Tuning a nanobody against a fatty acid desaturase

The surface this nanobody covers runs across several strands of its target, over the neighboring loops and out to a helical stretch near the end of the chain, mixing charged side chains with hydrophobic ones. The target is a fatty acid desaturase, or possibly one domain of it.

Target sequence: MDFIDVNAIRNWHAHVYFDAASRDAAWTFRQTIEARFGAIIELGRFHERPVGPHPAWSYQIAFGAAQFDEIVPWLVLNHGALDIFLHPNTGDDLRDHRDSAVWIGKSYALNLDALAR

Starting nanobody: QVQLQESGGGLVQPGSSLRLSCAASGFDFDEYYMHWVRQAPGKGPEWVSSISSKRLFTNYATSVKGRFSISRDNPSKTLYLQMNSLRPEDSAVYYCARREDDDIWVGPGGSYYRGQGTQVTVSS

The predicted pose of the binder on its target:
Amino acid sequence: MDFIDVNAIRNWHAHVYFDAASRDAAWTFRQTIEARFGAIIELGRFHERPVGPHPAWSYQIAFGAAQFDEIVPWLVLNHGALDIFLHPNTGDDLRDHRDSAVWIGKSYALNLDALAR
Amino acid sequence: QVQLQESGGGLVQPGSSLRLSCAASGFDFDEYYMHWVRQAPGKGPEWVSSISSKRLFTNYATSVKGRFSISRDNPSKTLYLQMNSLRPEDSAVYYCARREDDDIWVGPGGSYYRGQGTQVTVSS
Repeated sequence: MDFIDVNAIRNWHAHVYFDAASRDAAWTFRQTIEARFGAIIELGRFHERPVGPHPAWSYQIAFGAAQFDEIVPWLVLNHGALDIFLHPNTGDDLRDHRDSAVWIGKSYALNLDALAR
Repeated sequence: QVQLQESGGGLVQPGSSLRLSCAASGFDFDEYYMHWVRQAPGKGPEWVSSISSKRLFTNYATSVKGRFSISRDNPSKTLYLQMNSLRPEDSAVYYCARREDDDIWVGPGGSYYRGQGTQVTVSS
């Protein structure tokens, strides 16, 4: 069995999932992430609807491999009731979301058809 | 309406450099990842490089890593590709591209808005 070298990872995305009931908590968490990590991450739009493969409302946190060991442990300890979908970006969107998914909190079924083509 | 216009291509010898430019309009340029895609005659599109909205993250296809450099100037809404150590296999039409969907910021797949392209020809 051939293993994939970690050098294939170009960067990471973490998607913070929420809904109408948790919207305010998700927004407050987003503000905290921006204040703490803003200089070393890129925060995506605050989507109050399902977008792409995501079955819930969400926003994206993009960060590099060099920031992984600071950001990911903090998310693990502090996500509260918000669920987080973490995946690498290797250039293979389907594999990255389907096979390399990491869930912090509850896991969800992704709409993988959104990644086709 | 999203508009992208590439320029800076030309006919050069192997080992030469070129700098491509892309003028963008019709969208909030500084909120989107931008990409370069190339297409050689008779072949499908090949992703070349991406840059995040705030320039913190850049990515390159293995075939160009170390030789090409993507950059952007958000105030002027301009995307660049510096191409060094050009090879005959780099010959293609180069397209500046933005993803049509907002949720997939990096990588292949999905649909892109693109310009008309600029031809790069590297003579062997």

Residues are numbered sequentially along each chain, without an antibody numbering scheme. Every structure and binding outcome here is computed rather than measured, so treat each as a plausible guess.

At the start, the binder's CDR2 loop sits around target Glu42, while CDR1 and CDR3 meet at target Arg45. CDR3 also reaches target Leu115 and Arg117, and the binder's framework residue Trp47 rests against target Arg10. Each candidate is made from the best design so far and compared with it.

Does Leu56Gly/Gly110Thr improve predicted affinity for the target?

Result: No, predicted affinity drops. Binder Leu56, in CDR2, lies against target Ile41 and Glu42, and Gly110, in CDR3, shares a backbone hydrogen bond with target Arg117. The candidate cannot be placed reliably on the target, and neither substitution can be blamed alone.

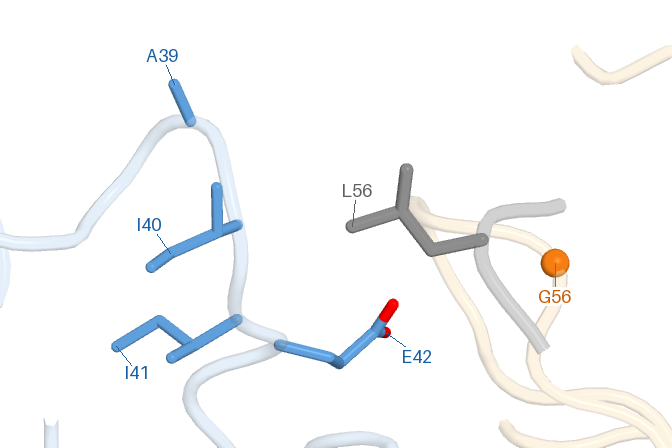
Leu56Gly beside target Ile40, Ile41 and Glu42, with the old side chain gray, the new one orange and target residues blue. The close-ups each come from a single predicted structure, whose polar contacts are dashed; the discussion ignores those that don't recur across predictions.

Does computed binding rise after Gly109Val?

Result: No, it stays flat. This CDR3 glycine only grazes target Arg117, whereas valine settles against target Leu115 and Ala116. The new hydrophobic contact brings no clear gain, so glycine stays.

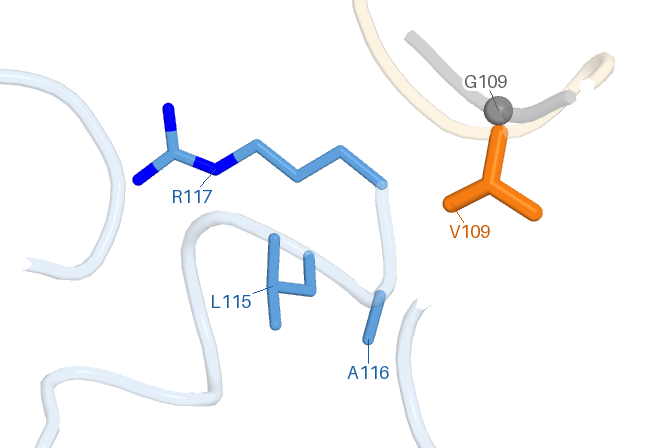
Gly109Val with target Leu115, Ala116 and Arg117.

Does Asp103Trp raise, lower or preserve modelled binding?

Result: It preserves it. In CDR3, Asp103 skims target Val51, Gly52 and Gln60, while the broad tryptophan ring lies against target Val51, Gly52 and Pro53. Covering more of this loop is apparently not enough, and the substitution is dropped.

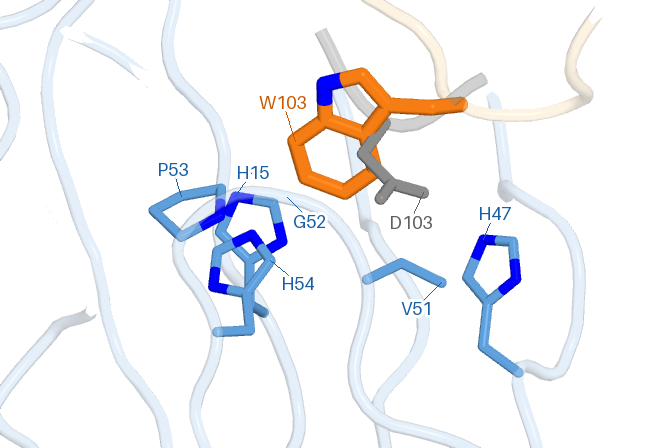
Asp103Trp with target residues including Val51, Gly52 and Pro53.

In what direction, if any, does Glu31Gln move predicted binding?

Result: It stays put. Binder Glu31, in CDR1, forms a salt bridge with target Arg45, and neutral glutamine makes a backbone hydrogen bond there instead. Binder Gly110 also loses its bond to target Arg117. The charge seems dispensable here, perhaps because binder Asp102 also pairs with Arg45, but without a gain Glu31 stays.

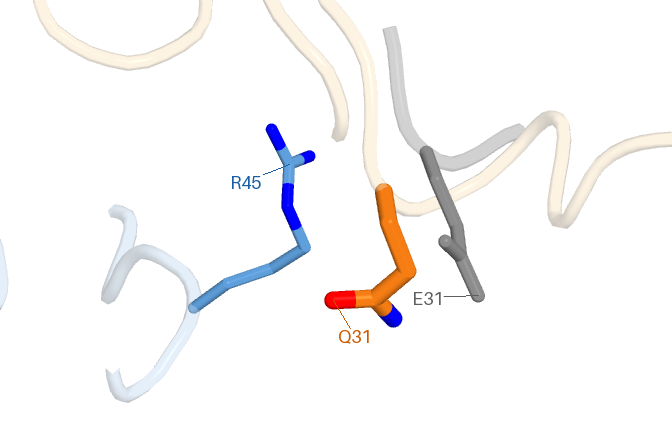
Glu31Gln with target Arg45.

Is Leu56Glu predicted to strengthen or weaken binding?

Result: It is predicted to weaken it. Leucine's fit against target Ile41 and Glu42 gives way to an uncertain placement of the binder. Glutamate probably makes a poor neighbor for both, being too polar for the isoleucine and carrying the same charge as Glu42.

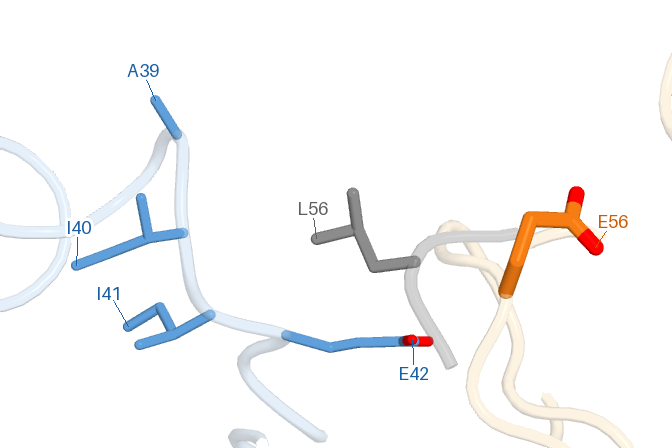
Leu56Glu with target Ala39 through Glu42.

Is Ser53Gly predicted to be better, worse or a tie?

Result: A tie. This CDR2 position loses its side-chain hydrogen bond to target Glu42 but keeps the backbone one, and binder Tyr33 gains a hydrogen bond to target Asn11. The hydroxyl looks optional, though serine is retained.

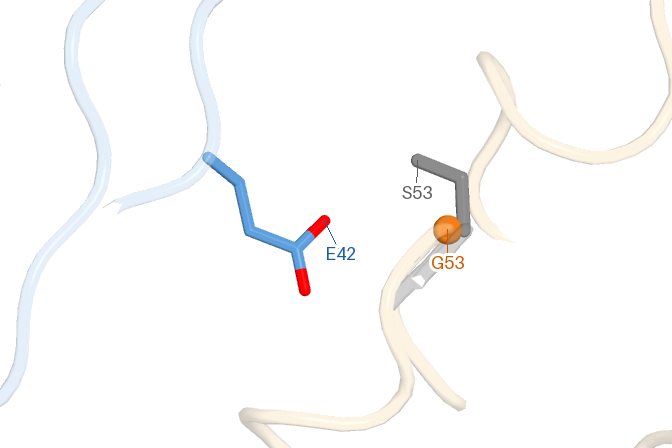
Ser53Gly with target Glu42.

Does Ser52Asp/Lys54His improve the expected affinity?

Result: No, expected affinity drops. Both original CDR2 residues hydrogen-bond to target Glu42, and Lys54 also leans on it. The candidate has no dependable binding geometry. Putting an acid beside Glu42 and removing a positive charge could each hurt.

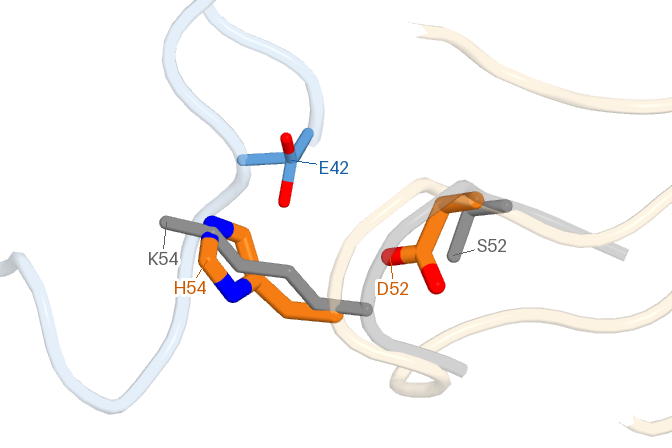
Ser52Asp/Lys54His with target Glu42.

Does modelled binding rise after Ser52Ile?

Result: No, it falls. Isoleucine lacks the hydroxyl that serine can offer target Glu42, and the binder's position becomes uncertain. The lost hydrogen bond, the added bulk or both are likely responsible.

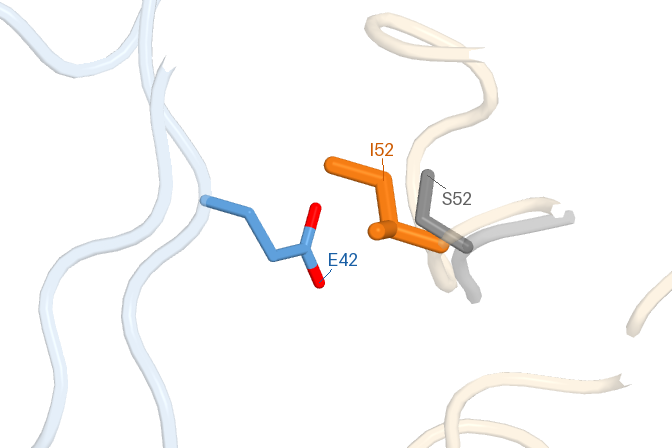
Ser52Ile with target Glu42.

Does Asn59Gln/Gly110Tyr raise, lower or preserve predicted binding?

Result: It preserves it. In CDR2, glutamine rests against target Arg10 as asparagine does. Tyr110 trades the backbone bond to target Arg117 for packing and a hydrogen bond with target Asp93, and binder Trp105 gains contact with target Gly91 and Asp93. However, binder Glu31 and Asp102 lose their salt bridges to target Arg45. The gains and losses may cancel, and the starting sequence remains the best design so far.

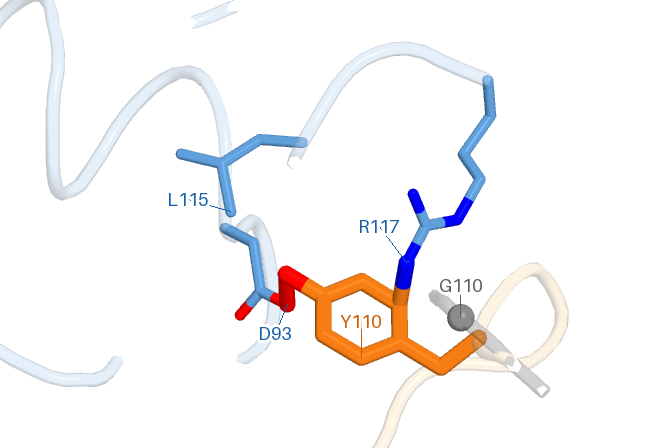
Gly110Tyr with target Asp93, Leu115 and Arg117.

Which way, if any, does Ser52Lys/Leu56Tyr move computed binding?

Result: Downward. Larger side chains replace the serine bonded to target Glu42 and the leucine beside target Ile41, and no convincing complex emerges. Lysine's charge ought to suit Glu42, so crowding at either position is a plausible cause.

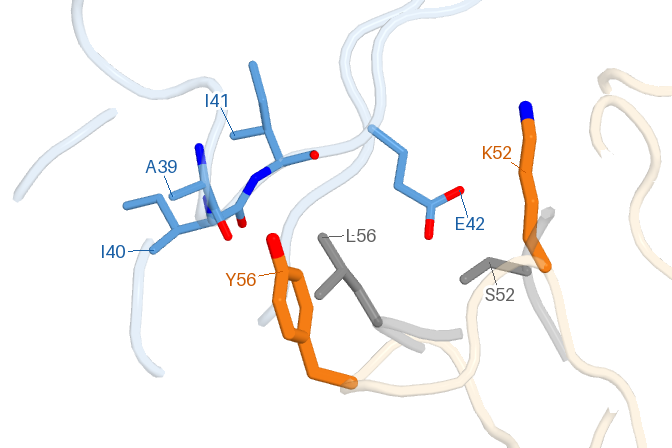
Ser52Lys/Leu56Tyr laid onto the earlier design's pose, with target Ala39 through Glu42.

Is Asp102Gly predicted to strengthen or weaken binding?

Result: It is predicted to strengthen it. This CDR3 position gives up its salt bridge to target Arg45 and keeps no lasting contact. Elsewhere, salt bridges appear from binder Asp28 to Arg45 and from binder Arg99 to target Asp93, while hydrogen bonds from binder Tyr32 to Arg45 and binder Gly110 to target Arg117 disappear. Glycine's flexibility may let the loops find better pairings. This candidate becomes the best design so far.

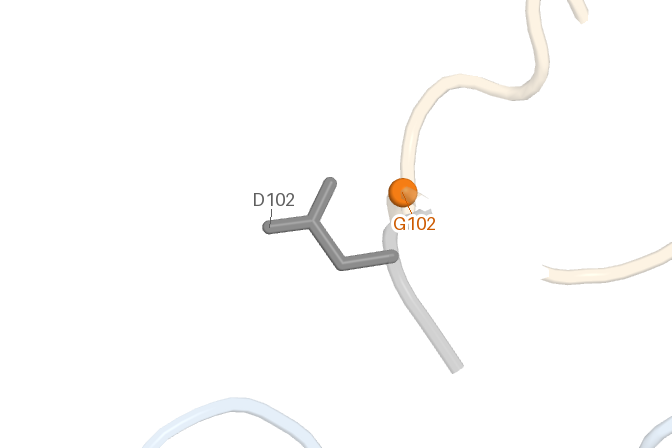
Asp102Gly, with the old binder laid onto the new pose and no target residue near enough to draw.

With Gly102 in place, is Ser52Ile predicted to be better, worse or a tie?

Result: Worse, by a wide margin. Binder Ser52 still hydrogen-bonds to target Glu42 in this background, and isoleucine again leaves the placement unresolved. The CDR3 change does not appear to relax this preference.

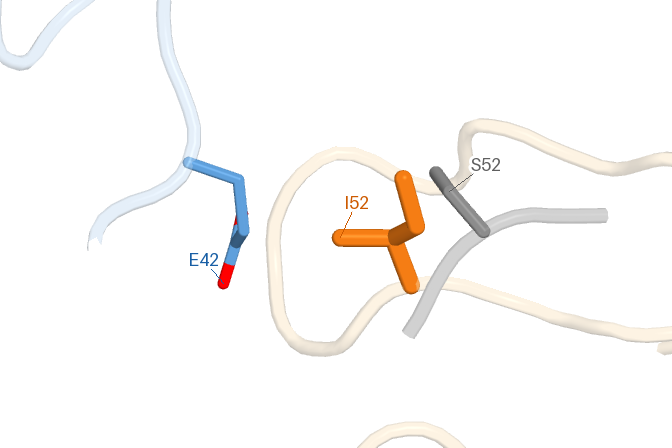
Ser52Ile beside target Glu42.

Does Glu31Ala improve predicted affinity?

Result: No, predicted affinity drops sharply. Alanine cannot form the salt bridge to target Arg45, and the candidate has no trustworthy fit. The earlier tolerance of glutamine may reflect its length and polarity, or the presence of binder Asp102 in that design. These candidates cannot separate the two explanations.

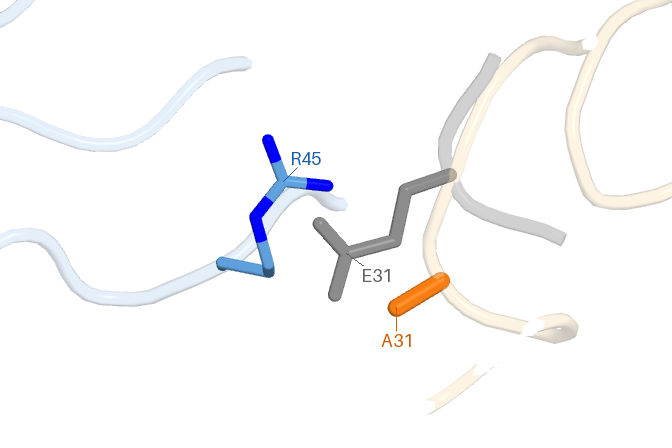
Glu31Ala with target Arg45.

Does computed binding rise after Ser52Thr/Asp101Gly?

Result: No, it falls. Threonine keeps the hydrogen bond to target Glu42, but binder Phe57 loses contact with that residue. In CDR3, Asp101 only brushes target Ala114, and glycine makes no consistent contact. Threonine's extra methyl group may disturb CDR2, though the CDR3 substitution could equally be the cause.

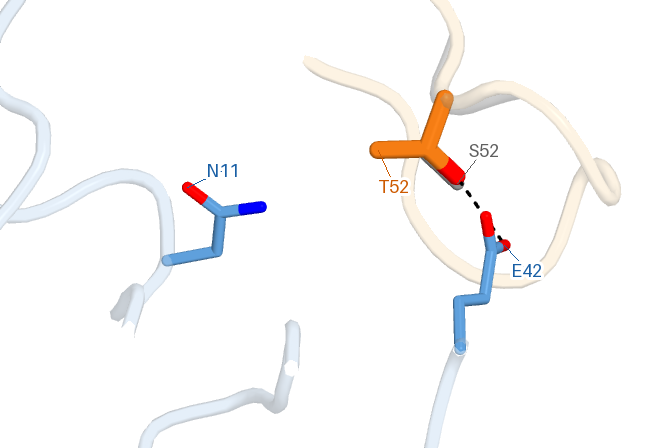
Ser52Thr with target Asn11 and Glu42.

Does Asp103Leu/Val106Ile raise, lower or preserve modelled binding?

Result: It raises it greatly. Binder Asp103 has only glancing contact with target His13 and Gln60 in this background, whereas leucine nestles against target Asp93 and Leu115 as the binder shifts position. In CDR3, Ile104 and Trp105 gain backbone hydrogen bonds to Asp93, Trp105 meets target Gly91, and Arg99 loses its salt bridge to Asp93.

Replacing an acid with leucine may help the loop approach the acidic Asp93 and the hydrophobic Leu115. Tryptophan brings no gain in the starting background, so shape or context probably matters too. Binder position 106 has no stable target contact before or after, but it could shape the loop, so the credit belongs to the pair. Both substitutions are carried forward.

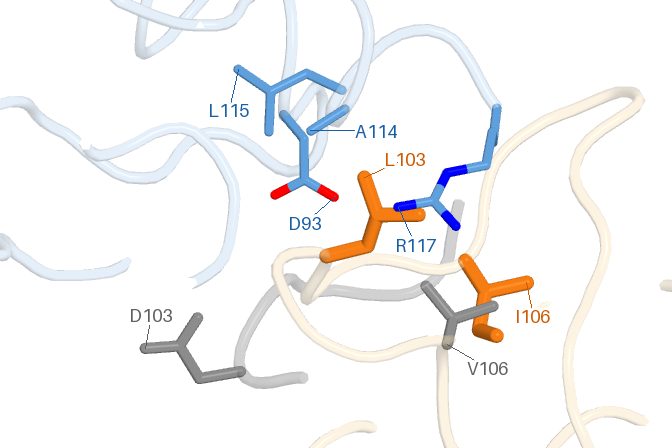
Asp103Leu/Val106Ile, with the old binder laid onto the new pose beside target Asp93, Ala114, Leu115 and Arg117.

In what direction, if any, does Lys54Arg/Leu56Gly move predicted binding?

Result: Steeply downward. Binder Lys54 and Leu56 both lie against target Glu42 and form backbone hydrogen bonds with it, while the candidate cannot be positioned with any certainty. Arginine keeps the charge, making the loss of leucine's side chain the likelier cause, though neither substitution is tested alone.

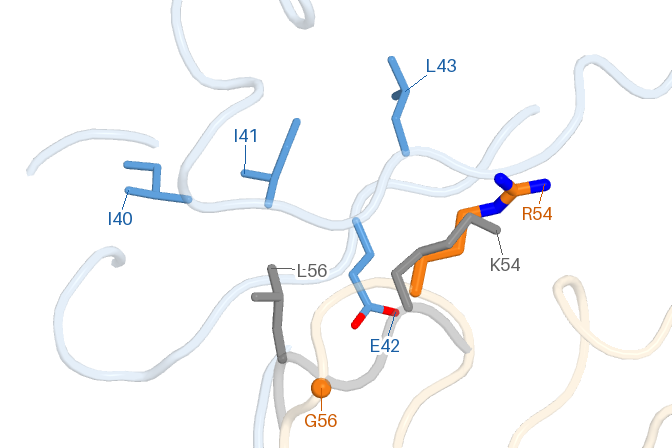
Lys54Arg/Leu56Gly laid onto the earlier design's pose, with target Ile40 through Leu43.

The best design overall carries Asp102Gly/Asp103Leu/Val106Ile. It is predicted to bind far better than the start, with moderate confidence in the modelled interface.

Final sequence: QVQLQESGGGLVQPGSSLRLSCAASGFDFDEYYMHWVRQAPGKGPEWVSSISSKRLFTNYATSVKGRFSISRDNPSKTLYLQMNSLRPEDSAVYYCARREDGLIWIGPGGSYYRGQGTQVTVSS

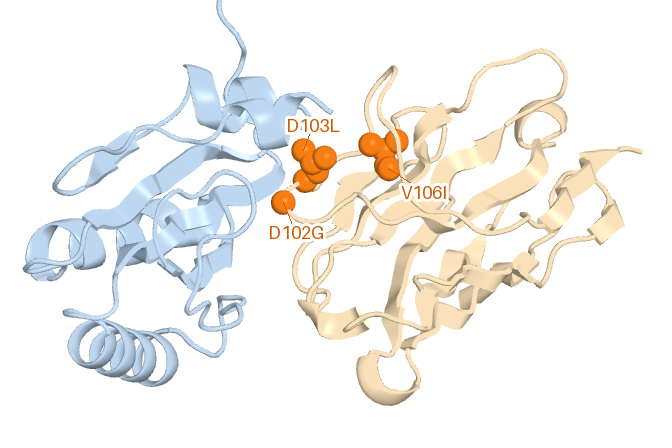
The whole final complex, with the target pale blue, the binder pale orange and side chains that differ from the start as orange spheres.

The predictions favor a binder that holds target Glu42 closely in CDR2, using backbone hydrogen bonds, a small polar serine at 52 and a hydrophobic leucine at 56 beside target Ile41. They disfavor isoleucine at 52 and glutamate at 56, and every paired substitution involving 52, 54 or 56 also fares worse. Binder Phe57 and Trp47 provide aromatic contacts near target Phe63 and Arg10 respectively, though neither is varied.

At target Arg45, the favored design offers the CDR1 acids Asp28 and Glu31, and trimming 31 to alanine is costly with Gly102 present. In CDR3, the predictions favor glycine at 102 and leucine at 103 together with isoleucine at 106, with the backbone of 104 and 105 bonding to target Asp93. Simply adding contact through a bigger side chain, such as tryptophan at 103 or valine at 109, brings no predicted gain in the starting design.